Student: The target is frataxin from Hexamita inflata, and the binder is a nanobody.
Target sequence: MNSHVCKCEPFTAIADKCLEEVTKYIDKKLPDAETKESHGVFAFKTDAGEFVLNRQVPEKQMWLSSPVSGPSHFDYVQNRFYEKNKKIGLSELLEKEIDQILKQ
Starting nanobody: QVQLQESGGGLVQAGGSLRLSCAASGSISRIYEMGWYRQAPGKQRELVAAISKNGITDYANSVKGRFTISRDNAANTVYLQMNSLKPEDTAVYYCNVFLETLDGEFGYYWGQGTQVTVSS

Co-folded model of the target and the binder:
């Protein structure tokens, strides 16, 4: 008998994986950027200003403060972080804004 | 240590206006975001409006056109002007602030909440 038990990861684990993925992405795209890491927070400086990504455990959201687009608040849905009002994923928004900054 | 002082809530008839304010004080190096959440009885807390350090705003769809968030960076204060209030706006409104302390630590800080009640 074979059954797949769906194990729902705690939000904190999902959020920390997200922070790790963003850190790796920024290290690749902006290898010289000044970065700061703290528990549940990743910040990096660009020519446009400072980005700060943080997990919000009580809200079950990832929150981004962007010098380009301002505040965004992403829910975890369908295995990704998505901002419903702006209709954009976290990865999509970061890729778009980092690409814009790199073209300057 | 950071303190938030909220004010401006109360009881108002539908169609009326209220202005909320929230001042942050204490060991603050930099404020990245200030905003307002609200929670009605039996519901989850939801975003109302947020404003970044450089003035870029984000609003819940339910309040766009009726509510205006603003901030005074010199006073570390955020305001929410609420116009055309509806009974469904009735909730406890919480100020929140995302900041870096003088010790370099990041944190989100929440106010104690202020009741807004909109009667029909």
């Amino acid at each position: 008998m074979n059954s797949h038990v769906c194990k729902c990861e705690p939000f904190t684990a999902i959020a920390d994986k997200c922070l790790e993925e963003v850190t790796k992405y920024i290290d690749k795209k902006l290898p010289d950027a000044e970065t700061k890491e703290s528990h549940g927070v990743f910040a990096f400086k660009t020519d446009a200003g400072e980005f700060v990504l943080n997990r919000q455990v009580p809200e079950k959201q990832m929150w981004l403060s962007s010098p380009v687009s301002g505040p965004s608040h992403f829910d975890y849905v369908q295995n990704r972080f998505y901002e419903k009002n702006k209709k954009i994923g976290l990865s999509e928004l970061l890729e778009k804004e980092i690409d814009q900054i790199l073209k300057q | 240590q950071v303190q938030l002082q909220e004010s401006g809530g109360g009881l108002v008839q539908a169609g009326g206006s209220l202005r909320l304010s929230c001042a942050a004080s204490g060991s603050i190096s930099r404020i990245y975001e200030m905003g307002w959440y609200r929670q009605a009885p039996g519901k989850q807390r939801e975003l109302v409006a947020a404003i970044s350090k450089n003035g870029i705003t984000d609003y819940a769809n339910s309040v766009k056109g009726r509510f205006t968030i603003s901030r005074d960076n010199a006073a570390n204060t955020v305001y929410l002007q609420m116009n055309s209030l509806k009974p469904e706006d009735t909730a406890v409104y919480y100020c929140n602030v995302f900041l870096e302390t003088l010790d370099g630590e990041f944190g989100y800080y929440w106010g104690q909440g202020t009741q807004v009640t909109v009667s029909s």
Every binding effect we discuss comes from structure-based computation, not from measurement, and residues are numbered sequentially along each chain.

Student: Take I56Y, in the nanobody's CDR2. Should I expect it to boost binding?

Tutor: No, expect a decline. In the starting design, the binder's Ile56 packs against the target's Ser69 and Gly70. With Tyr56 the model can't settle on a trustworthy pose, so there are no new contacts to read. A tyrosine is bulkier than an isoleucine and may not fit in this setting. The starting design remains the running best.

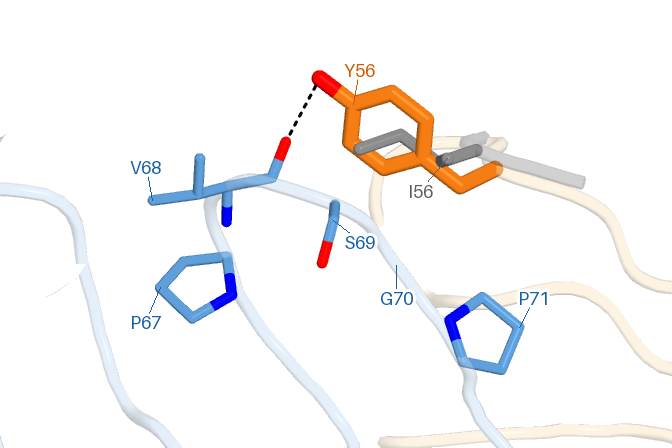
The I56Y swap in close-up, with the old side chain gray, the new one orange, and the target's Pro67, Val68, Ser69, Gly70 and Pro71 blue. Only one of the repeated predictions is pictured each time, with dashes for its possible hydrogen bonds; the discussion ignores those that don't recur across predictions.

Student: Next is F98S, in CDR3. Assuming the mutant were built, would it beat the running best at binding the target?

Tutor: Probably not; it is predicted to fall short. Phe98 packs on the target's Val41, Val52 and Asn54, while Ser98 makes no lasting contact with the target. The likely reason is that a small polar side chain can't replace the greasy surface an aromatic ring lays over two valines. Phe98 stays.

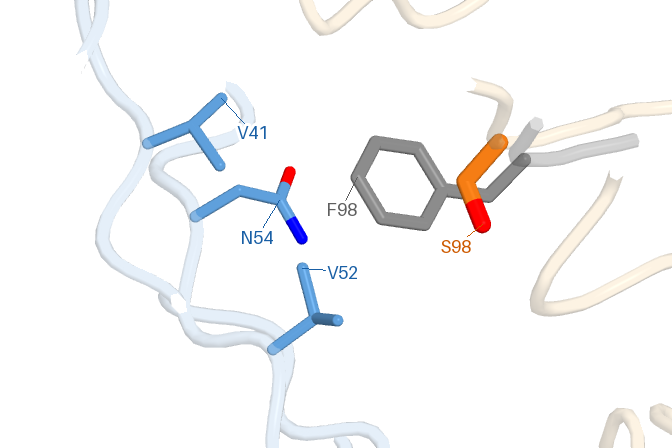
The F98S swap in close-up, beside the target's Val41, Val52 and Asn54.

Student: Now three swaps at once: I56Y/D58L/L99V, two in CDR2 and one in CDR3. In the computational model, do they tighten or loosen the complex?

Tutor: They tighten it. Tyr56 now packs on the target's Val68, Ser69 and Gly70. Asp58 had a hydrogen bond to His73 but sat near the like charge of Glu83; Leu58 instead packs on Pro71, Ser72, His73 and Lys86. Residue 99 has no steady target contact before or after. Removing a negative charge from beside Glu83 may help, but the three swaps arrive together, so none can take the credit. I56Y did poorly alone, so its value seems to depend on its company. All three carry forward.

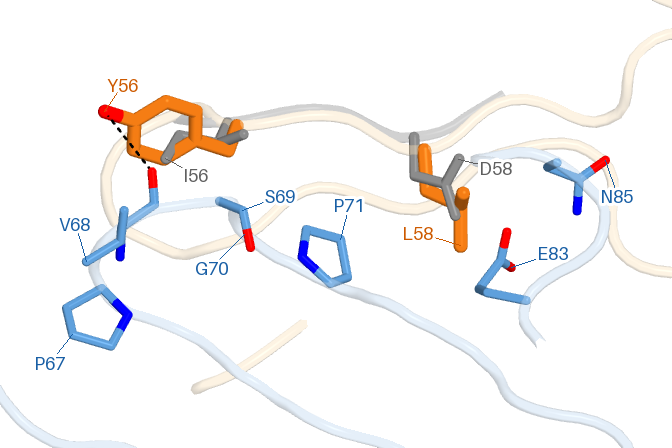
The I56Y and D58L swaps in close-up, with the target's Pro67, Val68, Ser69, Gly70, Pro71, Glu83 and Asn85.

Student: With those in place, consider S52A in CDR2. Is the binder improved by it?

Tutor: It appears not; predicted binding worsens. Ser52 only brushes the target's Gly70 and Pro71, and Ala52 packs on Pro71, so the contacts at this position don't explain the drop. Two hydrogen bonds disappear elsewhere: one from the Lys64 side chain to the backbone of the target's Asn85, and one from the binder's Gly104 backbone to the target's Lys36. Those losses may contribute. Ser52 stays.

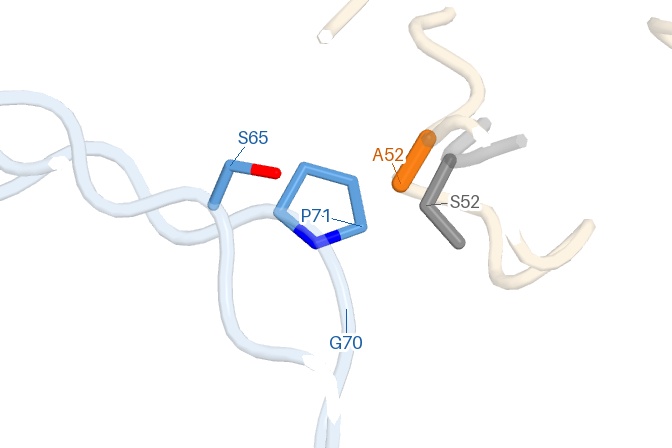
The S52A swap in close-up, with the target's Ser65, Gly70 and Pro71.

Student: What about Y56R/F106M, pairing CDR2 with CDR3? Does it compromise recognition of the target?

Tutor: No, recognition is predicted to be about the same. Arg56 keeps Tyr56's packing on the target's Val68, Ser69 and Gly70, and its side chain adds a hydrogen bond to the backbone of Val68. Met106 still packs on Lys36 and Val41 but gives up Phe106's contact with Val52. Glu33's packing on Trp63 and Lys64's hydrogen bond to Asn85 also go. Gains and losses may simply offset each other. With no gain, the running best is unchanged.

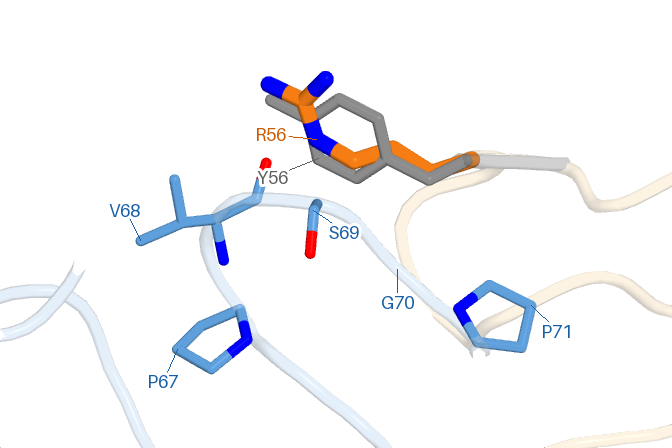
The Y56R swap in close-up, with the target's Pro67, Val68, Ser69, Gly70 and Pro71.

Student: Then L58A, back in CDR2. Should I expect a boost in binding?

Tutor: No, expect a decline. Leu58 packs on the target's Pro71, Ser72, His73 and Lys86, while Ala58 reaches only Pro71. Its side chain is probably too short to cover the rest. Tyr37 gains hydrogen bonds to the target's Gln61 and Trp63, but they don't rescue the predicted binding. Leu58 stays.

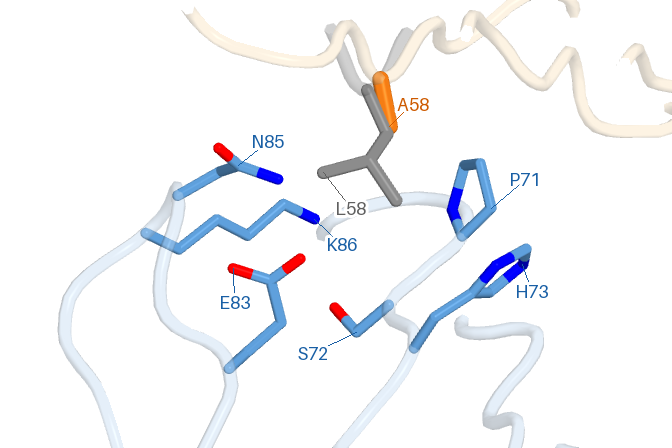
The L58A swap in close-up, with the target's Pro71, Ser72, His73, Glu83, Asn85 and Lys86.

Student: In CDR1, there is Y32S. If that mutant were made, would it beat the running best?

Tutor: Probably not; it is expected to fall short. Tyr32 hydrogen-bonds to the target's Glu50 and packs on Glu50 and Val52. Ser32 just grazes Val52 and Ser65. Serine is polar too, but it lacks the ring and the length, which probably costs the contact. Tyr32 stays.

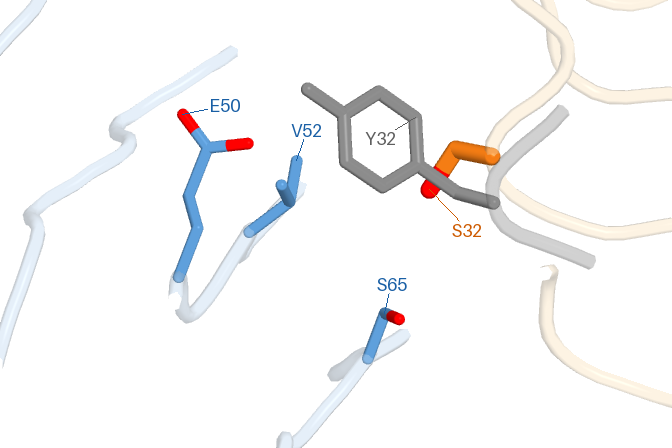
The Y32S swap in close-up, with the target's Glu50, Val52 and Ser65.

Student: Try L58R/N96D, in CDR2 and CDR3. Does the modelled complex tighten or loosen?

Tutor: It loosens, and by a wide margin. Neither new side chain can be placed reliably, so only the old contacts are informative: Leu58 against Pro71, Ser72, His73 and Lys86, and Asn96 just grazing Trp63. Arginine would bring a positive charge toward the target's Lys86, which may be unwelcome. Still, the swaps come together, and the fault can't be divided between them. Neither is kept.

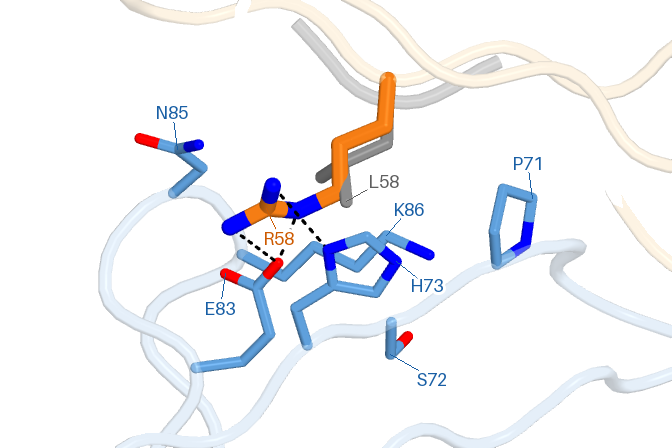
The L58R swap in close-up, with the target's Pro71, Ser72, His73, Glu83, Asn85 and Lys86.

Student: Position 52 again, this time S52M. Is the binder improved?

Tutor: It appears so, in the predictions. Where Ser52 only skims Gly70 and Pro71, Met52 packs on the target's Ser65, Ser66, Gly70 and Pro71. The longer nonpolar side chain probably covers surface that serine and alanine are too small to reach. The gain comes despite the loss of Tyr32's hydrogen bond to Glu50 and Ala50's packing on Pro71. Met52 carries forward.

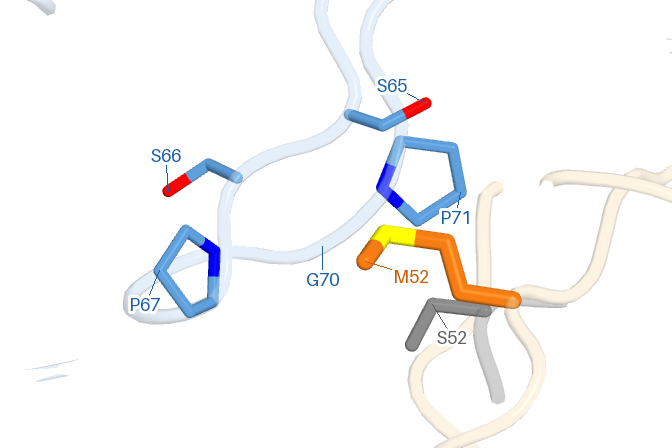
The S52M swap in close-up, with the target's Ser65, Ser66, Pro67, Gly70 and Pro71.

Student: On that new running best, take Y56H/T57I/Y108W. Does it compromise recognition?

Tutor: Yes, recognition is predicted to suffer. His56 keeps Ser69 and Gly70 but loses Val68, while its side chain hydrogen-bonds to the backbone of the target's Pro67. Residue 57 merely grazes Pro71 either way. Trp108 even adds to Tyr108's contacts with Gln56 and Trp63, packing on Asn54 and hydrogen-bonding to it. Glu33 drops its packing on Trp63 and His73 but gains a hydrogen bond to Ser65. The contacts don't clearly explain the decline, and no single swap can be blamed. None is kept.

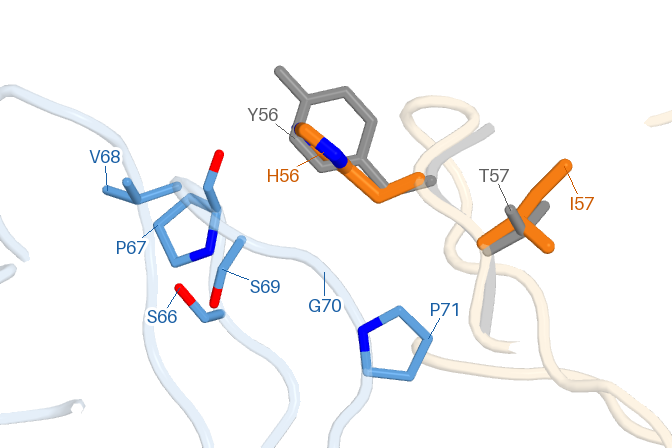
The Y56H and T57I swaps in close-up, with the target's Ser66, Pro67, Val68, Ser69, Gly70 and Pro71.

Student: How about R30K/L58V/Y108Q, one swap in each CDR? Should I expect a boost?

Tutor: No, expect a steep decline. Lys30 preserves Arg30's salt bridge with the target's Glu50. Val58, however, packs only on Pro71, losing Ser72, His73 and Lys86. Gln108 packs on Gln56 and hydrogen-bonds to it, but no longer touches Trp63. The smaller valine may be part of the trouble, though this mutant can't separate it from the other swaps. The running best holds.

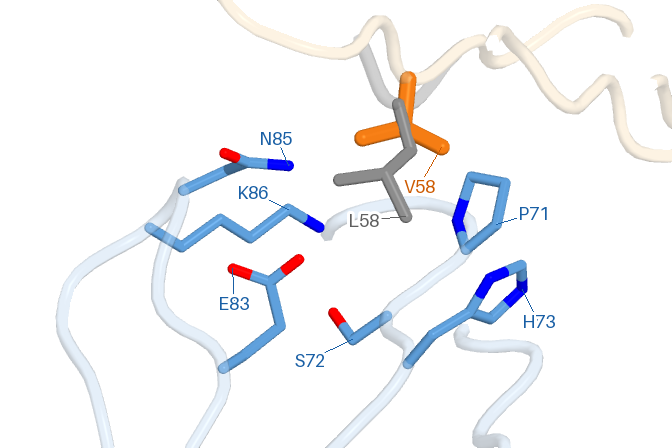
The L58V swap in close-up, with the target's Pro71, Ser72, His73, Glu83, Asn85 and Lys86.

Student: F98S returns, now on the current running best. Would it win here?

Tutor: Most likely, yes, according to the model. In this design Phe98 packs only on the target's Asn54, no longer on Val41 and Val52, so there is probably less to lose. Ser98 itself only grazes Gln56 and Trp63. Elsewhere, Glu33 gains a hydrogen bond to Ser65, and Tyr37 gains packing on Glu59 and a hydrogen bond to Gln61, while Phe106 loses its packing on Lys36 and Ser38. The same swap can thus fare differently as its surroundings change. Ser98 carries forward.

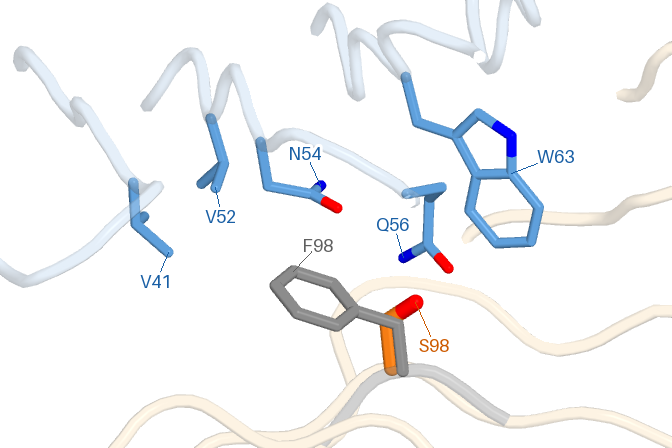
The F98S swap in close-up on the later design, with the target's Val41, Val52, Asn54, Gln56 and Trp63.

Student: E33D in CDR1 looks conservative. Does it tighten or loosen the modelled complex?

Tutor: It loosens the complex badly. Glu33 hydrogen-bonds to the target's Ser65 and His73, and with Asp33 the model finds no dependable pose. Aspartate has the same charge but is shorter, so it may not span the distance to both partners. Glu33 stays.

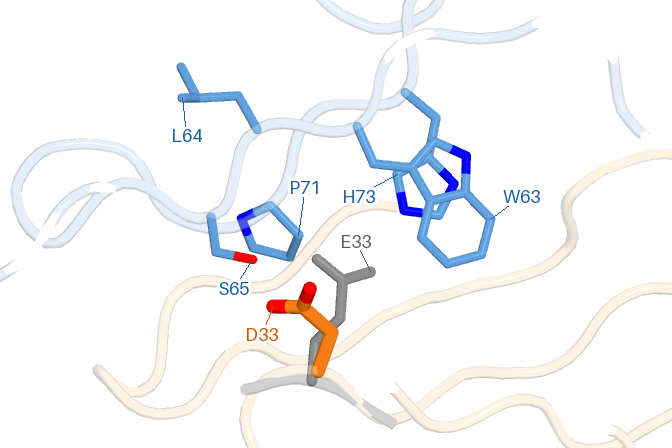
The E33D swap laid onto the earlier design's pose, with the target's Trp63, Leu64, Ser65, Pro71 and His73.

Student: L58I swaps one greasy residue for another. Is the binder improved?

Tutor: It appears not; predicted binding worsens greatly. Ile58 packs on Pro71, Asn85 and Lys86, but loses Leu58's contacts with Ser72 and His73. The two side chains match in size and polarity, so the position of the branch may matter. Even so, the modest change in contacts doesn't fully account for such a large drop. Leu58 stays.

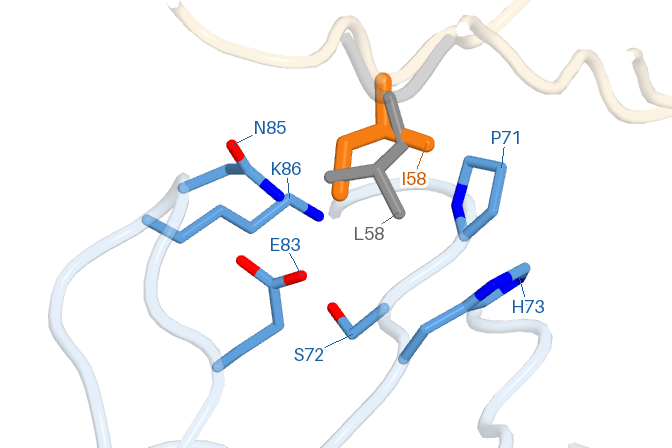
The L58I swap in close-up, with the target's Pro71, Ser72, His73, Glu83, Asn85 and Lys86.

Student: And E33K/L58V, joining CDR1 and CDR2? Is recognition compromised?

Tutor: Yes, severely, in the predictions. No reliable pose emerges, so the new contacts are unknown. At stake are Glu33's hydrogen bonds to Ser65 and His73, and Leu58's packing on Pro71, Ser72, His73 and Lys86. Lysine reverses the charge at position 33 and valine is smaller than leucine; either could hurt, but the pair can't be untangled. Both are dropped.

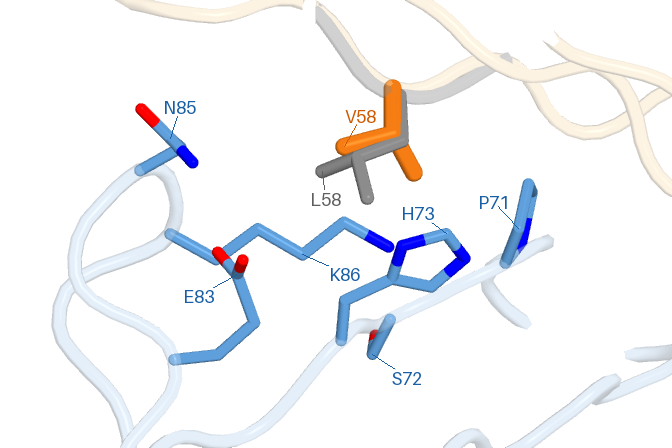
The L58V swap laid onto the earlier design's pose, with the target's Pro71, Ser72, His73, Glu83, Asn85 and Lys86.

Student: A50W puts a large ring into CDR2. Should I expect a boost?

Tutor: No, expect a sharp decline. Ala50 packs closely on the target's Pro71, and the model cannot place Trp50 with any confidence. The probable reason is size: a spot filled by alanine may have no room for tryptophan. Ala50 stays.

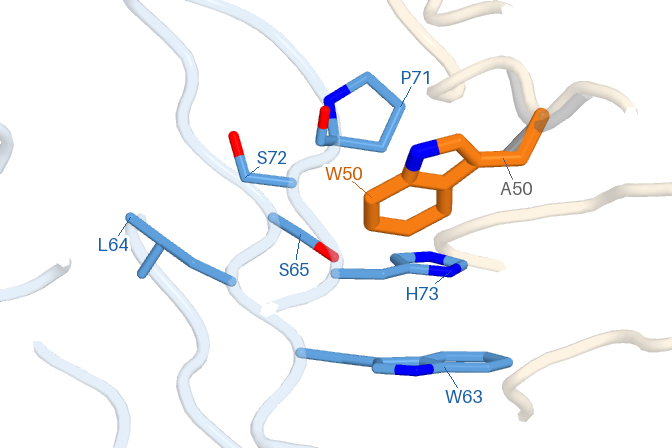
The A50W swap laid onto the earlier design's pose, with the target's Trp63, Leu64, Ser65, Pro71, Ser72 and His73.

Student: Consider R30S/Y108N, in CDR1 and CDR3. Would this mutant beat the running best?

Tutor: Most likely, yes, by prediction. That isn't obvious from the swapped residues: Arg30 gives up a salt bridge with the target's Glu50, Ser30 makes no steady contact, and Asn108 keeps Tyr108's packing on Gln56 but not on Pro58. The gains lie elsewhere. Asn96 packs on Trp63, Glu105 hydrogen-bonds to Ser38, and Phe106 packs on Lys36, though it leaves Asn54. Those new contacts may outweigh the losses, but the swaps' separate effects are unknown. Both carry forward.

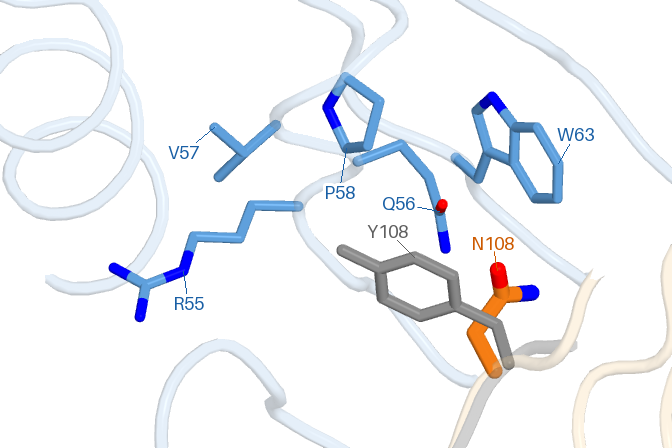
The Y108N swap in close-up, with the target's Arg55, Gln56, Val57, Pro58 and Trp63.

Student: What of E33A/E105A/F106G, which trims CDR1 and CDR3? Tighter or looser?

Tutor: Much looser, in the model, with no trustworthy pose. Three working side chains are cut back: Glu33, which hydrogen-bonds to Ser65 and His73 and packs on Pro71; Glu105, which hydrogen-bonds to Ser38; and Phe106, which packs on Lys36, Val41 and Val52. Alanine and glycine can't supply those side-chain contacts, which probably explains the joint failure, though not each swap's share. The running best is unchanged.

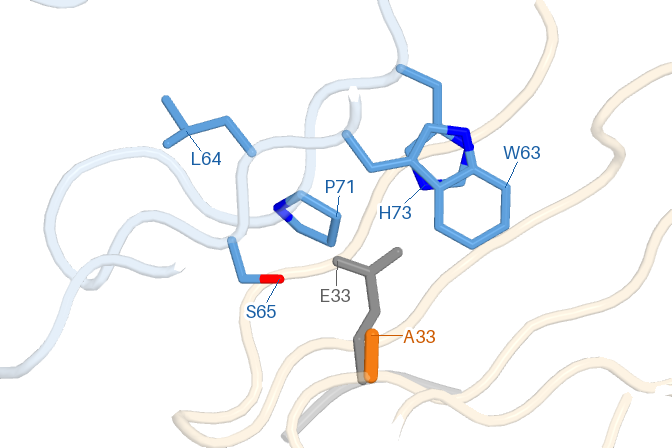
The E33A swap laid onto the earlier design's pose, with the target's Trp63, Leu64, Ser65, Pro71 and His73.

Student: Then E33G/Y56K/N96G, spread over all three CDRs. Does it improve the binder?

Tutor: It appears not; predicted binding worsens greatly, and again no pose can be trusted. The mutant gives up Glu33's contacts with Ser65, His73 and Pro71, Tyr56's packing on Pro67, Val68, Ser69 and Gly70, and Asn96's packing on Trp63. Glycine has no side chain to offer in return, which may account for part of the loss. How much each swap matters is unresolved. None is kept.

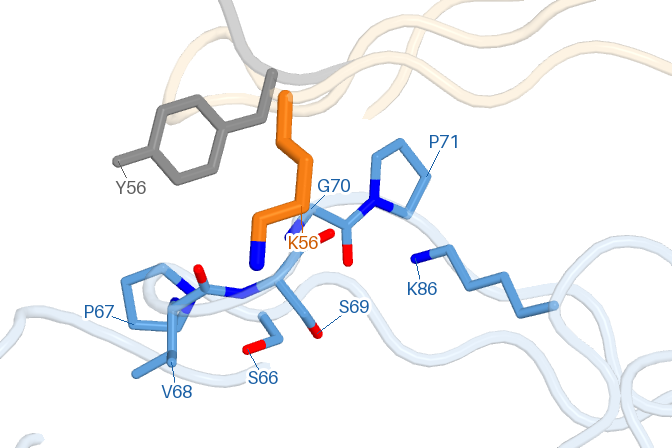
The Y56K swap laid onto the earlier design's pose, with the target's Ser66, Pro67, Val68, Ser69, Gly70, Pro71 and Lys86.

Student: So which design ends up best overall?

Tutor: The one that took on R30S/Y108N. It differs from the start by R30S, S52M, I56Y, D58L, F98S, L99V and Y108N, and is predicted to bind far better than the starting nanobody.
Best design: QVQLQESGGGLVQAGGSLRLSCAASGSISSIYEMGWYRQAPGKQRELVAAIMKNGYTLYANSVKGRFTISRDNAANTVYLQMNSLKPEDTAVYYCNVSVETLDGEFGNYWGQGTQVTVSS

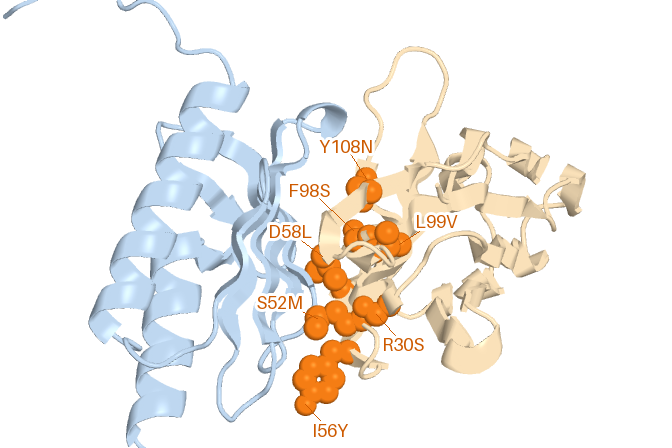
The whole final complex, with the target pale blue, the binder pale orange, and the side chains that differ from the start shown as orange spheres.

Student: What does this target want from a binder?

Tutor: Above all, the predictions favor a close fit over the target's stretch from Ser65 to His73. Position 52 wants a long nonpolar side chain: methionine improves on serine, and alanine doesn't. Position 58 wants leucine. Alanine and isoleucine each fall short alone, while valine and arginine fail only in combinations, so their own effects are less certain. Position 50 should stay small, since tryptophan is predicted to be very damaging.

Position 33 wants glutamate, with both its charge and its length; even aspartate is predicted to fail. Position 32 favors tyrosine over serine, for its packing on Val52.

Position 56 is subtler. Tyrosine does poorly alone in the starting design but belongs to a successful combination, and arginine with F106M comes out even. Judge it in context. The same goes for position 98, where serine hurts while phenylalanine covers the valines and helps once that contact has gone.

Serine at 30 and asparagine at 108 are favored as a pair, untested apart. Phe106 looks useful against Lys36, Val41 and Val52, but it was never changed alone. Arg45's salt bridge with Glu59 and Glu100's with Lys36 are part of the final model, yet neither residue was varied.

What to avoid, then, is bulk at 50, a shortened side chain at 33, and any casual replacement of Leu58, even by a residue that looks similar.